# Reading a nanobody interface: a strand, a helix and two loops

The target is a NIPSNAP family containing protein from Actinomycetota, possibly one domain of a longer chain: MIWQLRTYTIKPGEMDGFLDLWRNWVVPARERLGFEIRGGWFDEQDGTFIWLVGHAAPDGWEAIERHYYEEGGRENFPRDPKDFLAQIETRLLSEA

The binder is a nanobody, a single antibody domain of 112 residues, which starts as: EVQLVESGGGLVQAGGSLRLSCVASGIKTNFYVAAWYRQPPGNERDWVATIEGGRTTYADSVKGRFTVSRDNAKNTLYLQMNSLEPEDTATYYCWDSPLGIWGQGTLVTVSS

Predicted structure:
């Protein structure tokens, strides 16, 4: 199991819309493709959103992530998730 | 608008070198898991190289000749291409894991 920590800086005034998109569109799309979601946390004051997404990733993270963007139905989302973001930082983690 | 913008392509003679750049605009990213692909004329897009944290991997056809790297302070991913061959002629694309988009590409033409 490979885990990706995602740390977002959300644009001012966009957090509520982002949380709705994440809960109702991003999470279900990830889960349909075998991703596991471990929490989503935010701090309204500085616009930070943090979440963990995992997958068995048998051919590596790049391959399963590319598959998600190609087949995950993101074209059907009411808005593109990256339009909410000023910054994104990620890293890969192993479970202790 | 969030974009990946590739540059540094051009016409080069066999045996020459080029350095490609990919800049993320409209968002700051750290290119933690990122990759280069290429599309030869009339063919499908082929994987070239991946950087994942501190680890790099390469297609067999480019091992020892190409090097992928990044500079997060400049929001930029690089591909250093040495000992170029005519078979390396392609449009080169970068890809960054959290963005899920392709750039417009930069054309590399290697003449004999």
């Amino acid at each position: 199991m490979i885990w990706q920590l995602r740390t977002y800086t959300i644009k001012p005034g966009e957090m509520d819309g982002f949380l709705d998109l994440w809960r109702n569109w991003v999470v279900p799309a990830r889960e349909r493709l075998g991703f596991e979601i471990r929490g989503g946390w935010f701090d309204e004051q500085d616009g930070t959103f943090i979440w963990l997404v995992g997958h068995a990733a048998p051919d590596g993270w790049e391959a399963i992530e590319r598959h998600y963007y190609e087949e995950g139905g993101r074209e059907n989302f009411p808005r593109d998730p990256k339009d909410f973001l000023a910054q994104i930082e990620t890293r890969l983690l192993s479970e202790a | 608008e969030v974009q990946l913008v590739e540059s540094g392509g051009g016409l080069v003679q066999a045996g020459g070198s080029l350095r490609l750049s990919c800049v993320a605009s409209g968002i700051k990213t750290n290119f933690y898991v990122a990759a280069w692909y290429r599309q030869p004329p009339g063919n499908e897009r082929d994987w070239v190289a991946t950087i994942e944290g501190g680890r790099t991997t390469y297609a067999d056809s480019v091992k020892g000749r190409f090097t992928v790297s990044r500079d997060n302070a400049k929001n930029t991913l690089y591909l250093q291409m040495n000992s170029l061959e005519p078979e390396d002629t392609a449009t080169y694309y970068c890809w960054d894991s959290p963005l899920g988009i392709w750039g417009q590409g930069t054309l590399v033409t290697v003449s004999s």

Residues are numbered sequentially along each chain as shown, not by an antibody numbering scheme.

## The site and the starting contacts

The target offers two kinds of surface. One is a strand, A86 to L92, with L85 just before it; it mixes greasy side chains with exposed backbone. The other is helical and highly charged: E62, E65 and R66, with the aromatic Y69 nearby and K82 off to one side.

In the starting model, the binder's CDR1 runs along the strand. I27 rests on L85, Q87 and I88, while the backbone of K28 hydrogen-bonds with the backbone of A86 and I88. CDR3 reaches the helix through W95 and S97, and P98 touches both surfaces. The structures and the outcomes below all come from computation; no experiment has checked any of them.

Each step makes one edit to the current lead, the best design so far.

## CDR1 on the strand, CDR3 beside it

The first step is N30->H, in CDR1. It is computed to be unfavorable, so the starting design stays the current lead. N30 lies against the target's E89, and its side chain hydrogen-bonds to the backbone of T90. H30 keeps no lasting contact, and neighboring I27 and K28 lose some of theirs. Histidine's bulkier ring may not fit where the compact amide does.

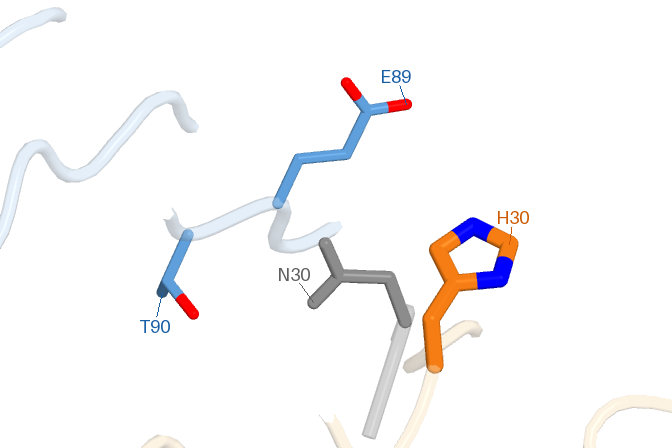
Close-up of N30->H near target residues E89 and T90, with the old side chain gray, the new one orange and the target's residues blue. Here and below, any dashes link polar atoms that lie close in one sampled model; the description keeps to bonds found in a majority of the models.

Next comes P98->L, in CDR3. The calculation strongly disfavors it, and the lead is unchanged. P98 touches I88 and T90, and its backbone hydrogen-bonds to Y69. With leucine, the model settles on no reliable placement, so there are no new contacts to interpret. One possible reason is the loss of proline's rigidity, which helps hold a loop in shape.

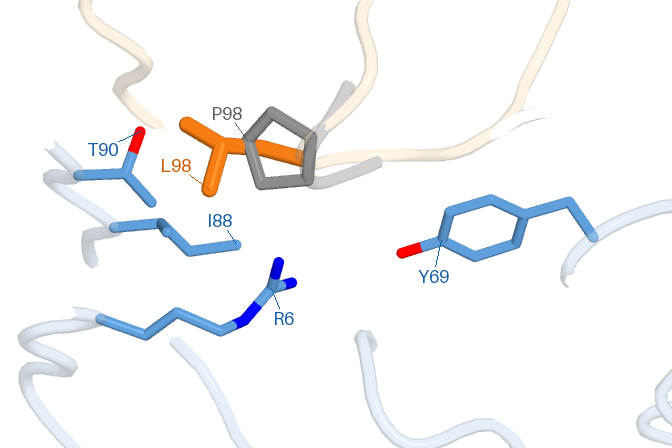
Close-up of P98->L, with target residues R6, Y69, I88 and T90.

The neighboring edit, L99->W, also has a negative predicted effect, and it is not carried forward. L99 only grazes Y69, K82 and I88, whereas W99 lies firmly against K82, L85 and I88. More contact does not help here: I101 loses its place on K82, perhaps because the large tryptophan crowds it.

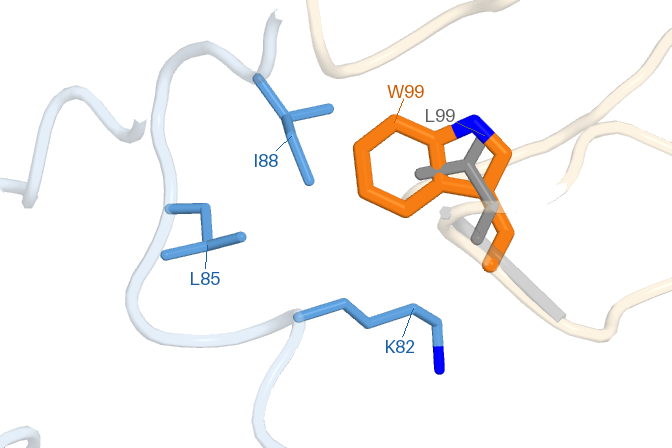
Close-up of L99->W, with target residues K82, L85 and I88.

## The middle of CDR1, facing E62 and L92

Y32->G removes a whole aromatic side chain from CDR1. The predicted effect is positive and large, and this design becomes the current lead. Y32 covers T90, R91 and L92; G32 merely brushes T90. Meanwhile, W95 in CDR3 gains a hydrogen bond to E62 and a contact with Y69, though it leaves E65, and P98 leaves I88. Taking away the bulk of tyrosine may let W95 settle better on the helix.

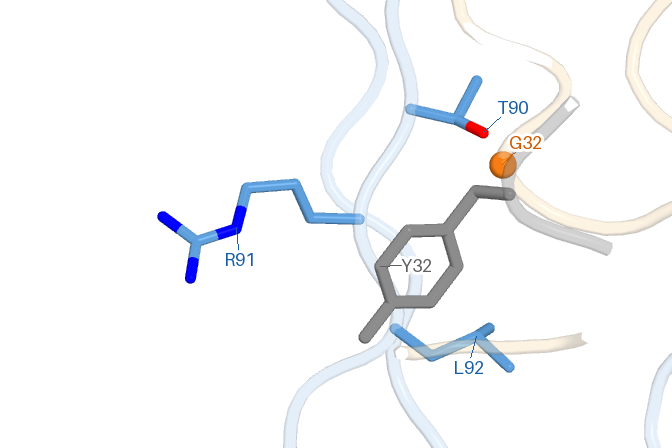
Close-up of Y32->G, with target residues T90, R91 and L92.

One position along, V33->T is favored by the calculation, and it joins G32 in the lead. V33 touches both E62 and L92, and T33 keeps only E62. Around it, S97 gains a hydrogen bond to E62, while Y37 loses its own and W95 moves off that residue. A plausible reason is polarity: threonine's hydroxyl suits the surroundings of a charged glutamate better than valine's purely greasy side chain.

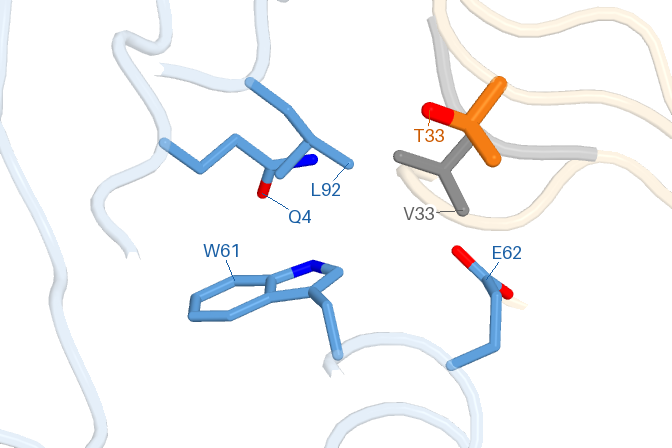
Close-up of V33->T, with target residues Q4, W61, E62 and L92.

T29->K places a long, positively charged side chain in CDR1, near the strand. It is computed to be highly unfavorable, and the lead keeps T29. K29 does press on I88, which T29 hardly reaches, and Y37 regains a hydrogen bond to E62. Against that, the backbone hydrogen bond between N30 and I88 disappears, as does S97's bond to E62. A charged lysine is a poor match for greasy I88, which may be part of the cost.

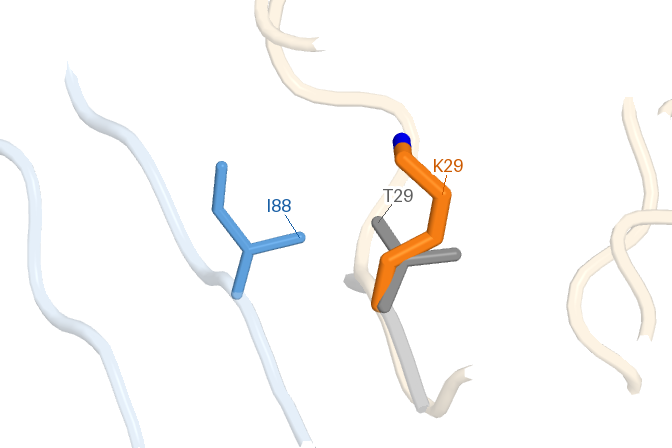
Close-up of T29->K, with target residue I88.

A35->N lies at the end of CDR1, close to the helix. Its predicted effect is positive, so N35 enters the current lead alongside G32 and T33. A35 makes no lasting contact with the target in this lead, whereas N35 hydrogen-bonds to E62. The likely gain is a polar group where alanine has none, beside a residue that readily forms hydrogen bonds.

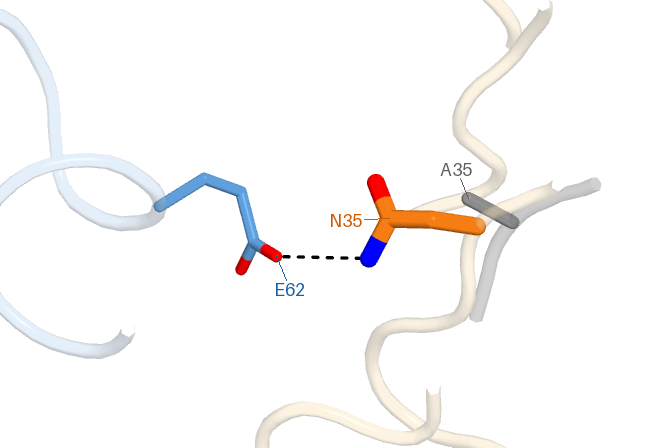
Close-up of A35->N, with target residue E62.

## Along the strand, from I27 to L99

N30->H now returns on the improved lead. Once again it is disfavored by the calculation, and N30 stays. This time the loss is easy to see: H30 keeps the backbone hydrogen bond to I88 and the contact with E89, but not the side-chain hydrogen bond to the backbone of T90. That missing bond is a reasonable explanation for the result.

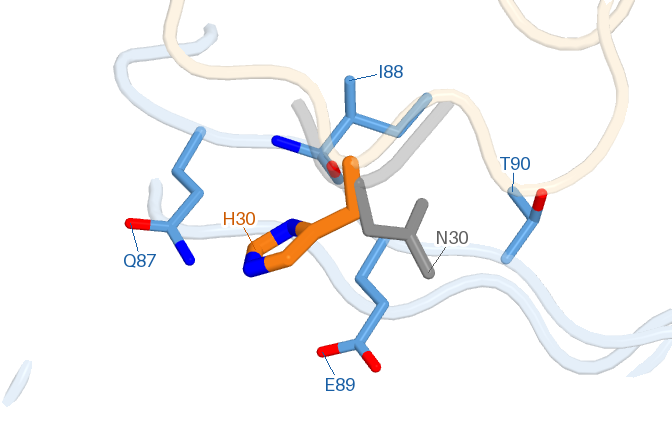
Close-up of N30->H on the later lead, with target residues Q87, I88, E89 and T90.

P98->T tries a small polar residue in CDR3. The predicted effect is negative and large, and P98 remains in the lead. T98 keeps the backbone hydrogen bonds to R6 and Y69 and the contact with T90, and it even adds I88. Elsewhere, I27 leaves Q87 and W102 leaves R66. Since the local contacts survive, the loss of proline's stiffness is again a candidate reason.

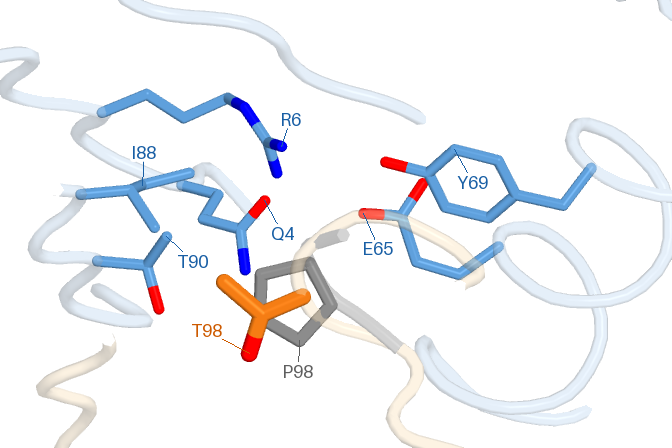
Close-up of P98->T, with target residues Q4, R6, E65, Y69, I88 and T90.

I27->M exchanges one greasy CDR1 side chain for another. It is computed to be highly unfavorable, leaving the lead as it was. M27 holds every contact of I27, on L85, Q87 and I88, and adds K82. The contacts therefore do not explain the result; methionine's greater flexibility is only a possibility.

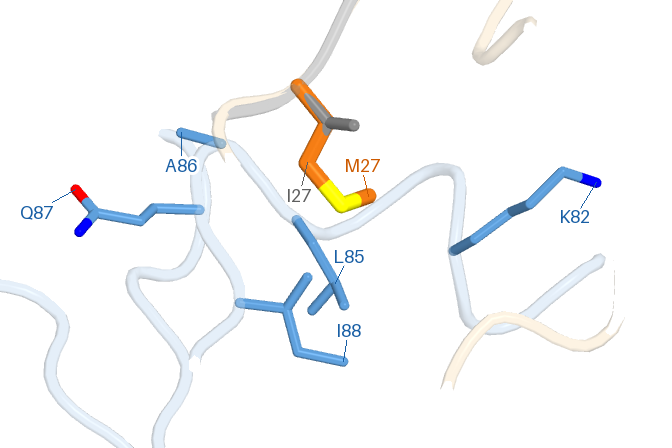
Close-up of I27->M, with target residues K82, L85, A86, Q87 and I88.

L99->P puts a second proline directly after P98. The calculation strongly disfavors it, and L99 is retained. L99 rests on I88, but P99 only skims E62 and T90, and the whole binder sits differently on the target. Proline restricts the backbone, which may force the loop into another shape.

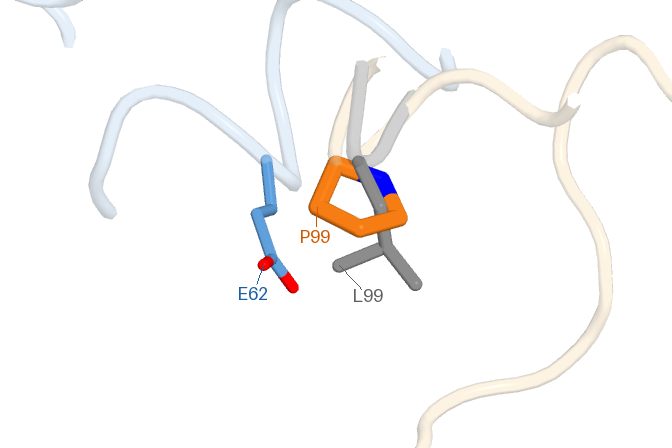
Close-up of L99->P, with the old binder laid onto the new pose and target residue E62 drawn.

G32->Q puts a side chain back at the middle of CDR1. The predicted effect is negative, and strongly so; the lead keeps its glycine. Q32 gains contact with T90 and R91, yet N30 loses its backbone hydrogen bond to I88, and T33 shifts from E62 to L92. The binder's E52 also comes close to the target's E62, and two negative charges repel each other, which may add to the penalty.

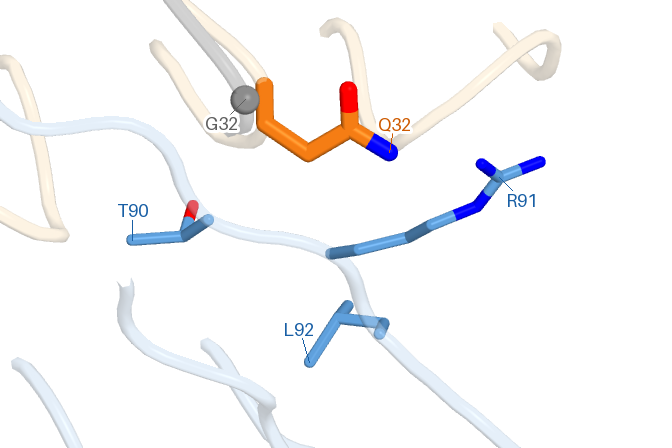
Close-up of G32->Q, with target residues T90, R91 and L92.

With I27->A, the same CDR1 position is cut down to a small side chain. This is computed to be unfavorable, though less severely than methionine, and I27 stays. A27 just grazes L85 and A86, and the contacts with Q87 and I88 are gone. Alanine is probably too small to cover this greasy patch.

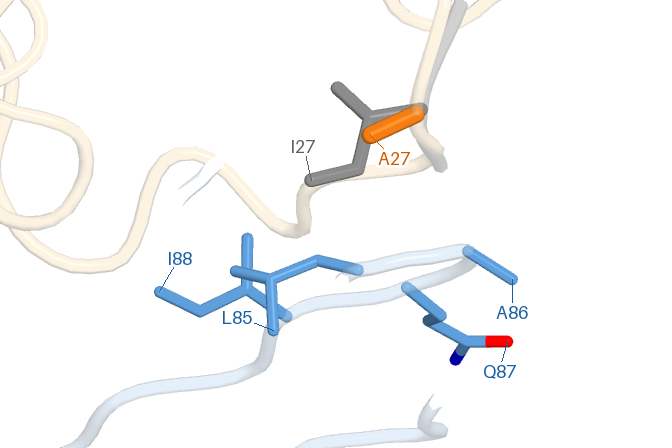
Close-up of I27->A, with target residues L85, A86, Q87 and I88.

L99->M is a gentle change in CDR3, and the calculation sees no clear difference; the lead stays as it is. M99 rests on I88 just as L99 does, although W95 loses its contact with Y69. Leucine and methionine are similar in size and greasiness, which fits a neutral result.

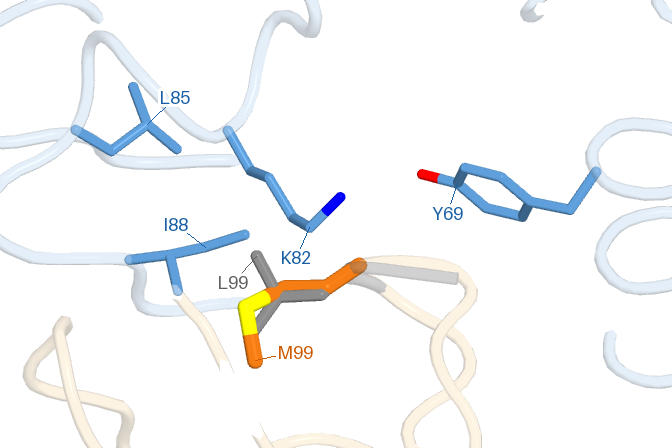
Close-up of L99->M, with target residues Y69, K82, L85 and I88.

## CDR3 between the helix and the strand

S97->K replaces a small polar residue with a long, positive one. It is strongly disfavored by the calculation, and S97 remains. In the lead, S97 hydrogen-bonds to E62. With lysine, the model finds no dependable placement. Charge alone would not predict this, because E62 and E65 are both negative; lysine's extra length may be the problem.

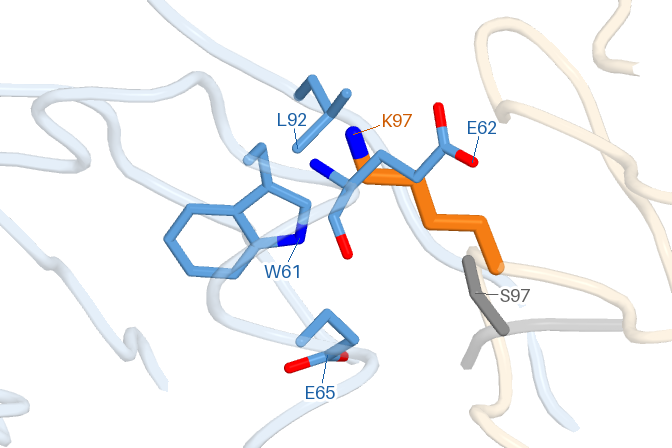
Close-up of S97->K, with target residues W61, E62, E65 and L92.

W95->V shrinks the main aromatic contact of CDR3. The predicted effect is negative and large, so the lead keeps its tryptophan. W95 lies across R66 and Y69 on the helix; with V95, no trustworthy placement emerges. Valine is much smaller and has no aromatic ring, so it probably cannot cover the same surface.

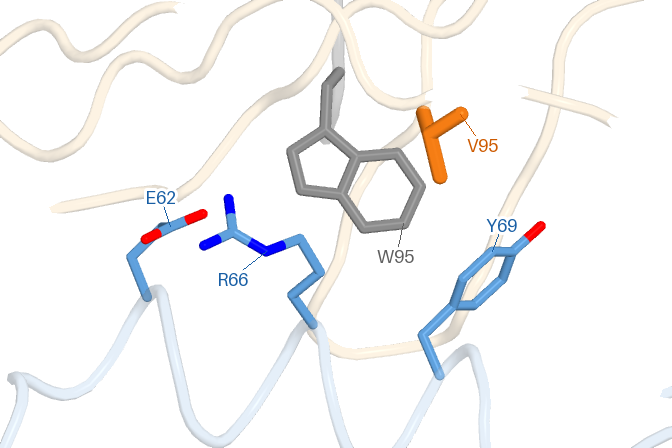
Close-up of W95->V, with target residues E62, R66 and Y69.

G100->S adds only a small side chain near the end of CDR3. Even so, it is computed to be highly unfavorable and is not adopted. S100 gains contact with Y69, and T33 gains a hydrogen bond to Q4. In exchange, W95 leaves both R66 and Y69, and P98 loses its backbone hydrogen bond to R6. The added side chain may take up room that W95 needs beside Y69.

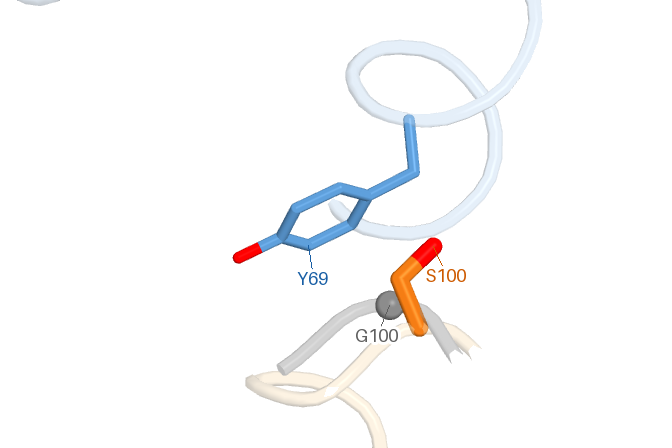
Close-up of G100->S, with target residue Y69.

P98->I offers a greasy, branched side chain in place of the proline. The calculation disfavors it strongly, and P98 stays. I98 retains the backbone hydrogen bonds to R6 and Y69 and touches I88 as well as T90. However, N30 loses its backbone bond to I88, I27 leaves Q87, and W102 leaves R66. Extra greasy contact evidently does not compensate, which is consistent with a need for proline's rigidity.

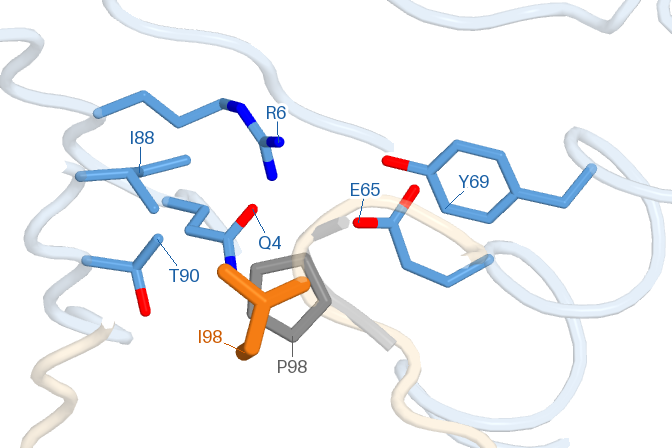
Close-up of P98->I, with target residues Q4, R6, E65, Y69, I88 and T90.

P98->H tests an aromatic, polar side chain at the same place. Its predicted effect is negative and large, and the current lead stands. H98 touches I88, E89 and T90 and forms a new hydrogen bond to T90, but the backbone bond to R6 is lost, along with N30's bond to I88 and W102's contact with R66. Here too, a stiff proline may matter more than a richer set of side-chain contacts.

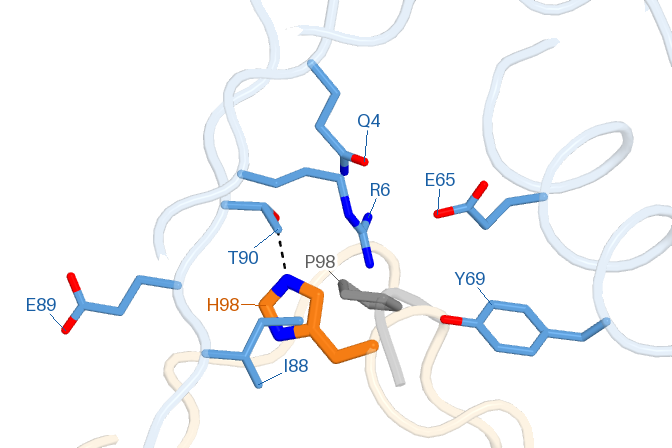
Close-up of P98->H, with target residues Q4, R6, E65, Y69, I88, E89 and T90.

The best design overall carries Y32->G, V33->T and A35->N, and is predicted to be far better than the start: EVQLVESGGGLVQAGGSLRLSCVASGIKTNFGTANWYRQPPGNERDWVATIEGGRTTYADSVKGRFTVSRDNAKNTLYLQMNSLEPEDTATYYCWDSPLGIWGQGTLVTVSS

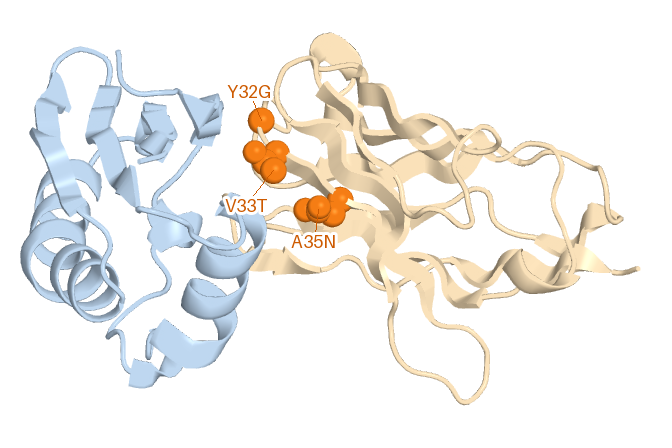
The whole final complex, with the target pale blue, the binder pale orange and the side chains that differ from the start shown as orange spheres.

## What this target wants from a binder

Along the strand, the predictions favor a CDR1 that lies close and pairs through its backbone. Position 27 wants a greasy side chain of isoleucine's size and shape: alanine covers too little, and methionine fares worse still for reasons the contacts do not show. Position 30 wants asparagine, whose side chain reaches the backbone of T90; histidine fails to make that bond on either lead. Position 29 is better without lysine.

In the middle of CDR1, position 32 favors glycine. Tyrosine and glutamine both touch more of the strand, yet both are predicted to be worse. Facing the negative E62, small or medium polar residues do well: threonine at 33 and asparagine at 35.

In CDR3, the predictions favor a large aromatic residue at 95 to cover R66 and Y69, though valine is the only alternative tried. They also favor serine at 97 over lysine, and glycine at 100 over serine. Position 98 wants proline: leucine, threonine, isoleucine and histidine are all far worse, even where contacts are kept or added. Position 99 accepts leucine or methionine about equally, but not tryptophan or proline.

The broader lesson is to avoid judging an edit by added contact alone. Several edits here touch more of the target and are still predicted to be worse, often as neighboring contacts disappear. V2, K28, I101 and W102 also touch the target in the model, but no edit tests them, so their importance remains open.